The target was alkyl hydroperoxide reductase C.

Target sequence: MPLLTIGDQFPAYQLTALIGGDLSKVDAKQPGDYFTTITSDEHPGKWRVVFFWPKDFTFVCPTEIAAFSKLNDEFEDRDAQILGVSIDSEFAHFQWRAQHNDLKTLPFPMLSDIKRELSQAAGVLNADGVADRVTFIVDPNNEIQFVSATAGSVGRNVDEVLRVLDALQSDELCACNWRKGDPTLDAGELLKASA

Starting minibinder sequence: GYYLEDYYISEIEREYAKEEAKDVLMFILFYYGDVSDYDYDEFKQVFGKGSQDYYTDEEIKVAFEFFQEFREEYKKNQ

Nothing here rests on measurement; every structure and every effect on binding was predicted.

## Candidate 1

With Y54D, the binder may well have bound less avidly than the starting design, which remained the incumbent. Y54, in the binder's third helix, had rested against target L15 and K115. The variant could not be placed reliably on the target, but a short, charged aspartate was probably a poor substitute for a ring lying against leucine and the hydrocarbon stem of lysine.

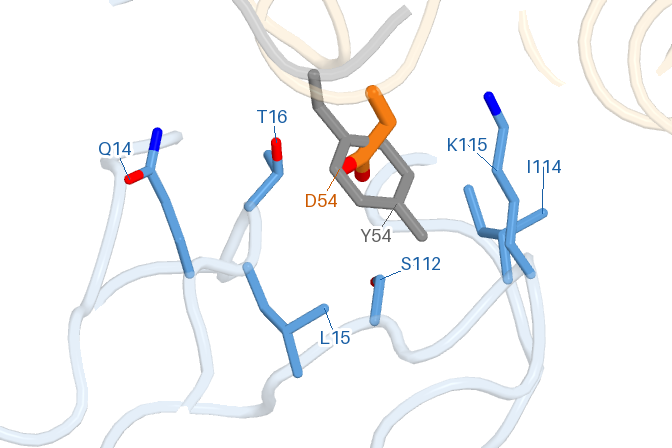
Y54D is shown near target L15, T16, I114 and K115, with the old side chain gray, the new one orange and target residues blue. Throughout, dashed lines are the polar contacts of just the one model drawn; the description keeps to bonds found in a majority of the models.

## Candidate 2

After E5K, F27N and Q45Y, the binder was predicted to bind far more loosely than the incumbent. Binder F27, in helix 1, had nestled among target P31, F35, F91 and F94, whereas loop residue E5 had no lasting contact and Q45, in helix 2, only grazed the target. No dependable pose emerged. Putting polar asparagine into an aromatic patch was the likeliest cause, although it was not tested alone.

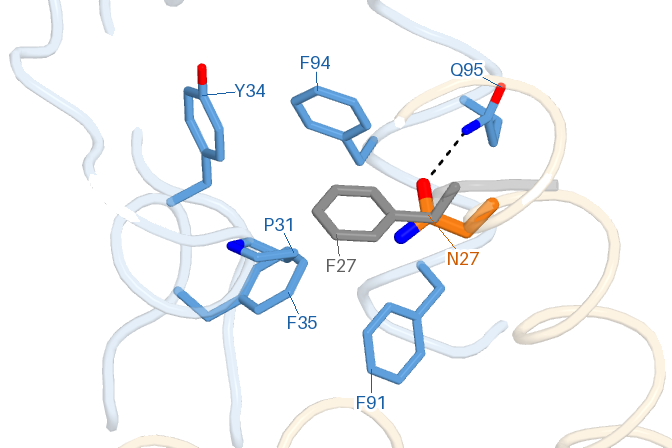
F27N is shown among target P31, F35, F91 and F94.

## Candidate 3

For E59R, predicted affinity was essentially unaltered, and the incumbent stayed. Binder E59, in helix 4, had formed a salt bridge with target K115; arginine found no steady partner. The binder shifted, losing the hydrogen bond from its D23 to target S89 but gaining packing against target Y34, F91 and Q95 and moving its E20 away from the like charge of target E90. These changes may have offset one another.

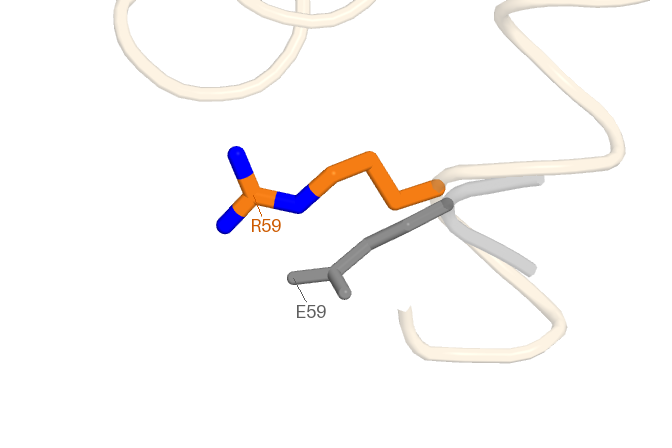
E59R is shown with the old binder laid onto the new pose and no target residue near enough to draw.

## Candidate 4

Owing to E5D, F30V and Y54F, the modelled complex weakened greatly, and the candidate was dropped. Binder F30, in helix 1, had lain against target F94, Q95 and A98. Valine shortened that side chain, while phenylalanine kept the ring of binder Y54 but removed its hydroxyl. Without a trustworthy pose or separate tests, the loss could not be assigned to any one mutation.

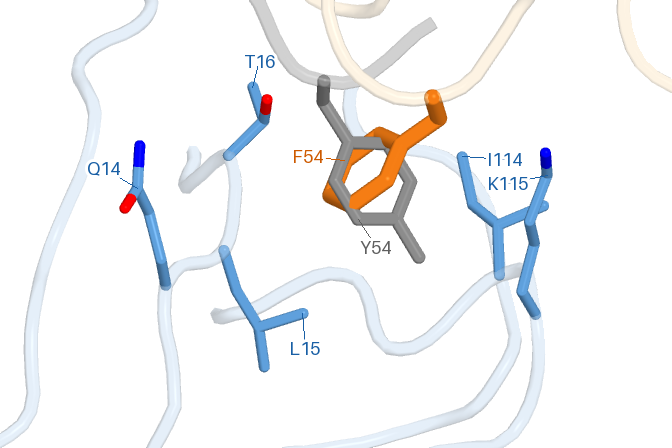
Y54F is shown beside target L15, T16, I114 and K115.

## Candidate 5

The E5I, G50V and Y55F variant was predicted to engage the target less strongly than the incumbent did. Binder G50, in helix 3, had skimmed target strand residues T16, T36 and T37, and binder loop residue Y55 had leaned on target K115. Valine may have crowded the strands, but the variant's placement was too uncertain to distinguish this from loss of the tyrosine hydroxyl.

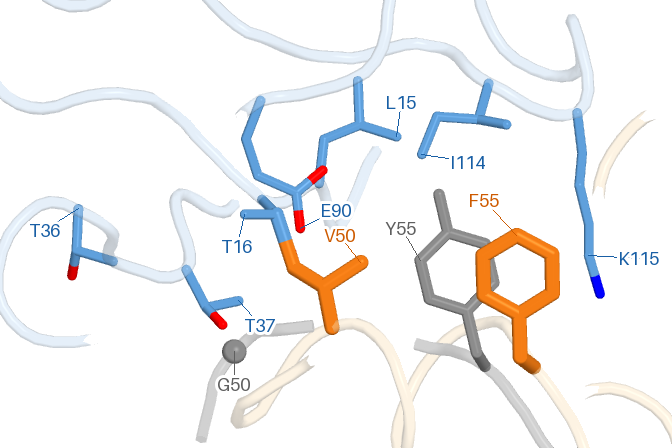
G50V and Y55F are shown with target T16, T36, T37, E90 and K115.

## Candidate 6

With Y2Q, F27Q and Y32I, the binder was expected to bind far less avidly. Its loop residue Y2 had made no persistent contact, but F27 had filled the target's aromatic patch and Y32, also in helix 1, had covered target P31. No reliable complex was obtained. A second polar amide at binder position 27 again suggested a need for nonpolar bulk, though the other mutations may have contributed.

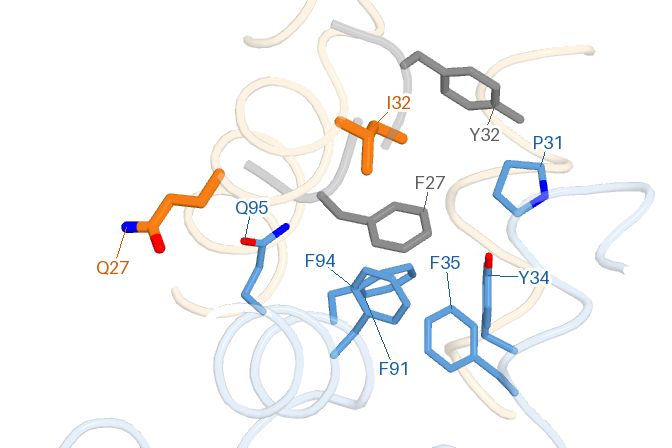
F27Q and Y32I are shown near target P31, Y34, F91 and F94, with the variant laid onto the earlier design's pose.

## Candidate 7

After E20V, the binder was predicted to bind far tighter, and this candidate became the incumbent. Binder E20, in helix 1, had touched target F91 while holding its negative charge close to target E90. Valine kept the F91 contact without the charge, so the gain plausibly came from relieving repulsion and giving the ring a nonpolar neighbour.

Elsewhere, binder F27 reached target Y34 and binder Y31 hydrogen-bonded to the backbone of target A28, while binder Y16 left target R116.

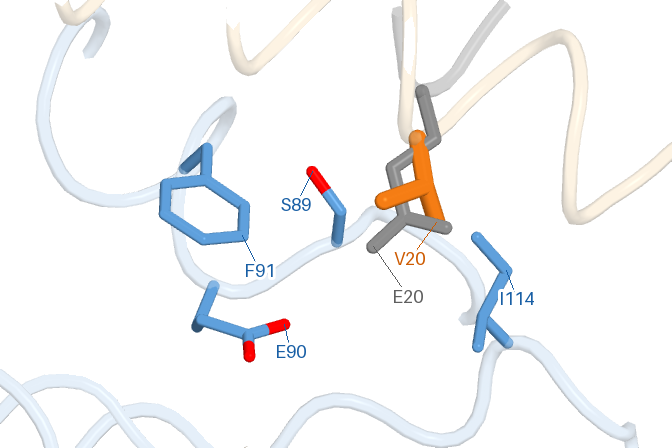
E20V is shown beside target S89, E90, F91 and I114.

## Candidate 8

For Y31V, G48T and K61E, computed affinity was about the same, and the mutations were not kept. Binder Y31, in helix 1, had contacted target P31 and Y34 and the backbone of A28; valine touched target F94 instead. Neither binder T48, in a loop, nor E61, in helix 4, held a steady contact, and binder Y54 lost its packing with target T16. The particular contacts of Y31 thus seemed dispensable.

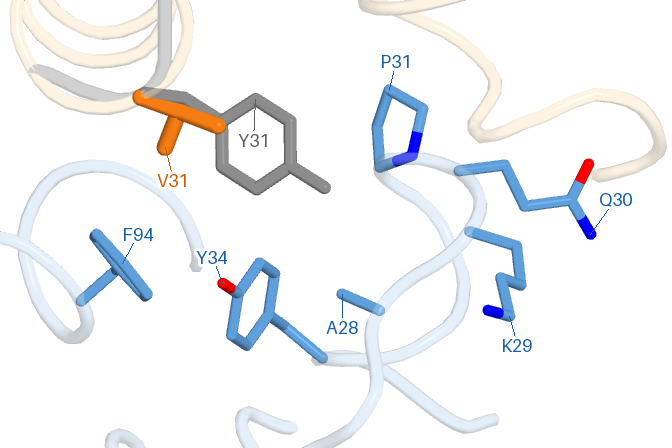
Y31V is shown with target A28, P31, Y34 and F94.

## Candidate 9

Following I28L, K49S and D53L, the modelled complex stayed about as strong as before, and the incumbent was retained. Binder L28, in helix 1, picked up target P31, while binder Y31 exchanged target P31 and A28 for F94, which binder F30 released. In helix 3, S49 stayed clear of the target and L53 still only brushed target Q14 and T37. Contacts appeared to have been redistributed without net benefit.

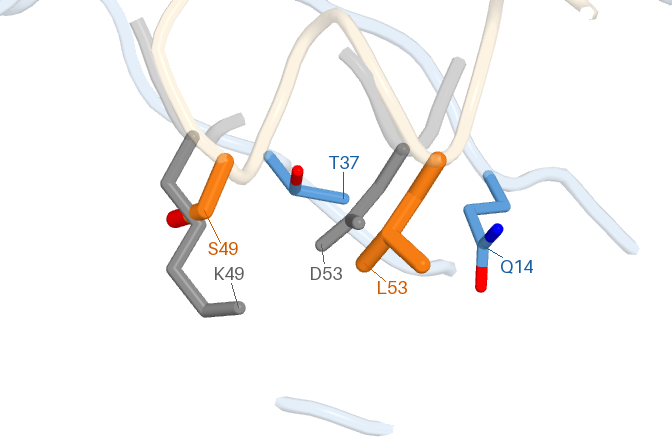
D53L and K49S are shown with target Q14 and T37.

## Candidate 10

The F27E, F30M and G48E variant engaged the target far less strongly than the incumbent did, according to the prediction. The binder's two phenylalanines had together covered the target surface from P31 to A98. The variant had no credible pose, but burying a carboxylate at position 27 would be costly, making F27E the leading suspect among the three.

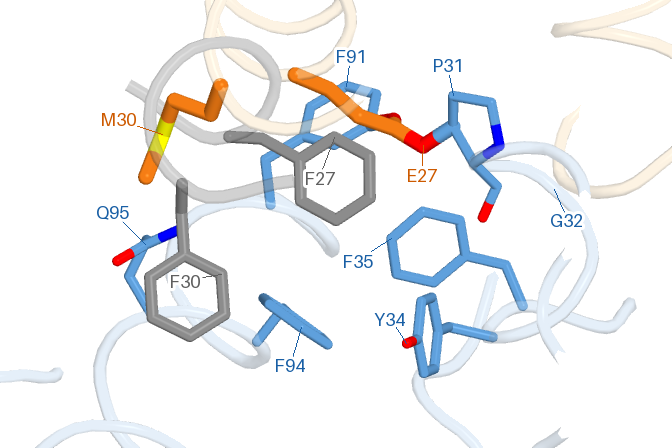
F27E and F30M are shown against target P31, F35, F91, F94 and Q95.

## Candidate 11

With F30T, the modelled binder may well have bound just as before, and the incumbent stood. Threonine gave up the ring's packing against target F94 and A98 and only grazed Q95, while the backbone of binder M26 lost its hydrogen bond to Q95. Despite its contacts, F30 apparently contributed little. This cast more suspicion on Y54F in candidate 4, although that candidate lacked E20V.

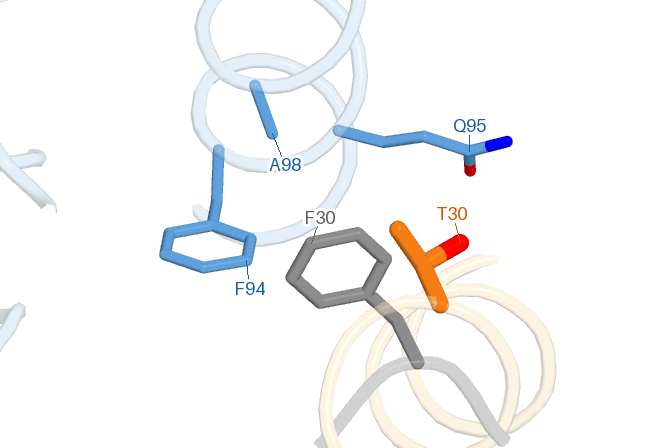
F30T is shown beside target F94, Q95 and A98.

## Candidate 12

Owing to F27M, G50S and Y54P, the predicted complex weakened sharply. Binder M27 reached the same target residues as phenylalanine had, and S50, like G50, hydrogen-bonded to target T37. The largest visible change was at binder position 54: proline retained target T16 and a backbone hydrogen bond to K115, but lost the packing against L15, I114 and K115 and the side-chain hydrogen bond to the K115 backbone. That loss probably mattered, though flexible methionine may also have been a poorer filler than a rigid ring.

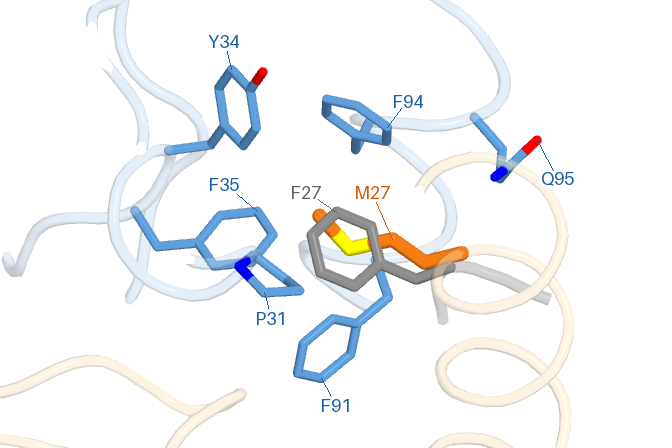
F27M is shown among target P31, Y34, F35, F91 and F94.

## Candidate 13

For D23M, Y54W and E59Y, predicted affinity was severely compromised. In helix 1, binder M23 added contact with target Q95 but could not keep aspartate's hydrogen bond to target S89. Binder W54 still met target I114 and K115, yet lost L15, T16 and the hydrogen bonding to K115, and binder Y59 abandoned the salt bridge. Extra bulk seemingly did not compensate for the missing polar interactions, though each mutation's share was unknown.

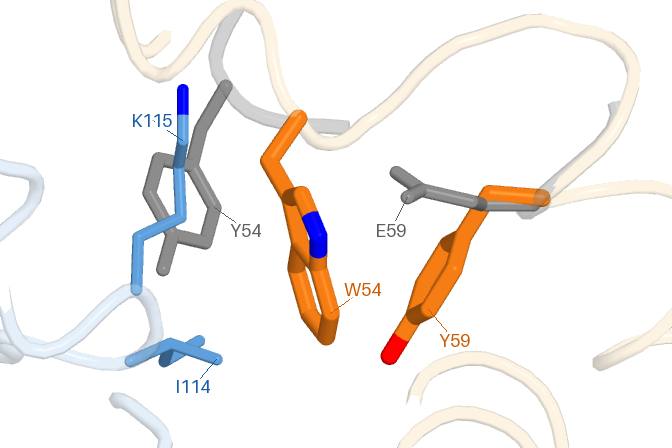
Y54W and E59Y are shown near target I114 and K115, with the old binder laid onto the new pose.

## Candidate 14

The E59H variant was predicted to engage the target less strongly than the incumbent did. Histidine, usually uncharged, made only glancing contact with target K115 in place of the salt bridge. Binder F27 and Y31 also lost their respective contacts with target Y34 and A28, while binder Y55 gained packing with target E90. The missing bridge was at most a partial explanation, since E59R had been tolerated in the starting design, perhaps because of its shifted pose.

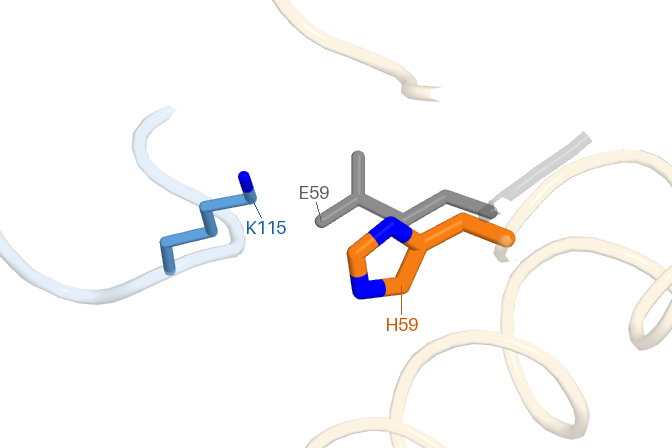
E59H is shown beside target K115.

## Candidate 15

With D23L, F27M and V46F, the binder was expected to bind far less avidly. All three original residues, including V46 in helix 2, had bordered target F91, and D23 had also hydrogen-bonded to target S89. Reshaping the enclosure around F91 may have spoiled its fit, but no convincing pose was available to confirm this.

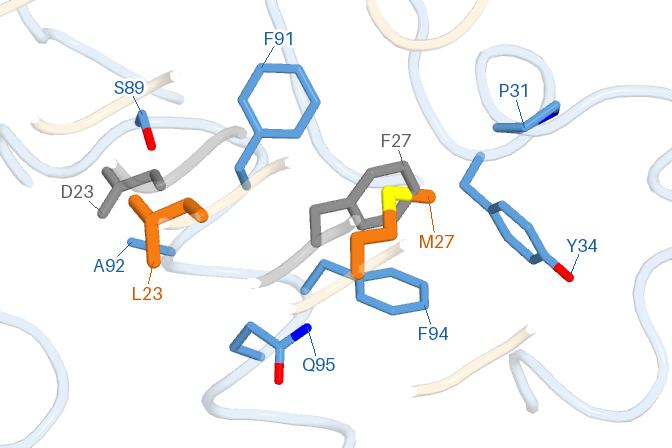
F27M and D23L are shown with target P31, S89, F91, A92 and F94.

## Candidate 16

After D37S, S51G and Q52N, the binder was predicted to bind tighter, and all three mutations joined E20V in the new incumbent. Binder S51, in helix 3, had hydrogen-bonded to target T16 and E90; glycine bonded to T16 through its backbone. Binder positions 37, in a loop, and 52 had no steady contact before or after.

Nearby, binder G50 gained a backbone-to-backbone hydrogen bond with target F35, and binder D53 packed against and hydrogen-bonded to target T37. Binder Y31 and Y55 lost hydrogen bonds to target A28 and E90, respectively, and binder D23 left target A92. Glycine may have let helix 3 settle closer to the target's strands, although S51G was not tested alone.

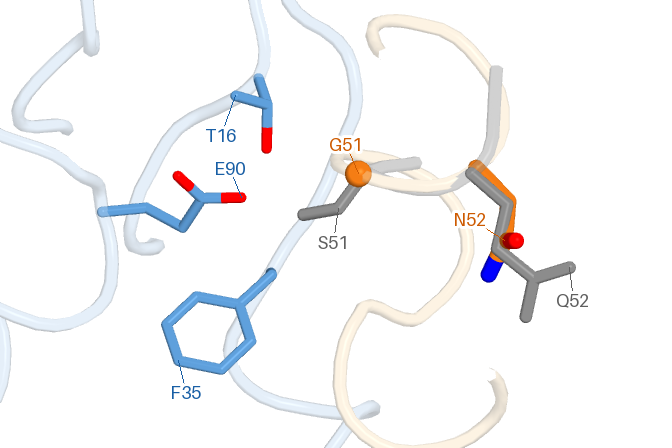
S51G and Q52N are shown with target T16, F35 and E90.

## The final design and the target's preferences

The best design carried E20V, D37S, S51G and Q52N. It had a confidently modelled interface and was predicted to bind far better than the start.

Final sequence: GYYLEDYYISEIEREYAKEVAKDVLMFILFYYGDVSSYDYDEFKQVFGKGGNDYYTDEEIKVAFEFFQEFREEYKKNQ

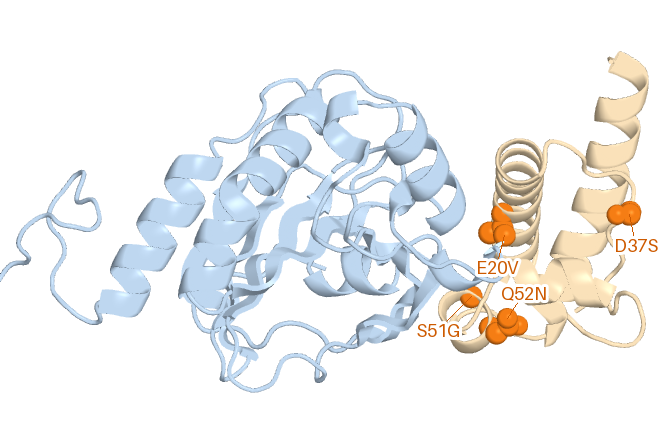
The whole final complex is shown with the target pale blue, the binder pale orange and side chains that differ from the start as orange spheres.

The predictions favored a binder that gripped two regions. At the target's aromatic patch, they favored phenylalanine at binder position 27, with V20, V24, V46 and F47 surrounding target F91 and binder D23 bonding to target S89. The clearest single gain came from a small nonpolar residue at binder position 20 in place of an acid near target E90. Every candidate that replaced F27 fared far worse, though each carried other mutations.

Around target K115, the predictions favored tyrosine at binder position 54, offering both a ring and a hydrogen-bonding hydroxyl, and glutamate over histidine at 59. Glycines at binder positions 50 and 51 appeared to suit the adjoining target strands, on less direct evidence, while positions 30 and 31 tolerated smaller side chains. The changes to avoid were an acid at binder position 20, a polar or charged residue at 27, and any of the tested substitutes for tyrosine at 54.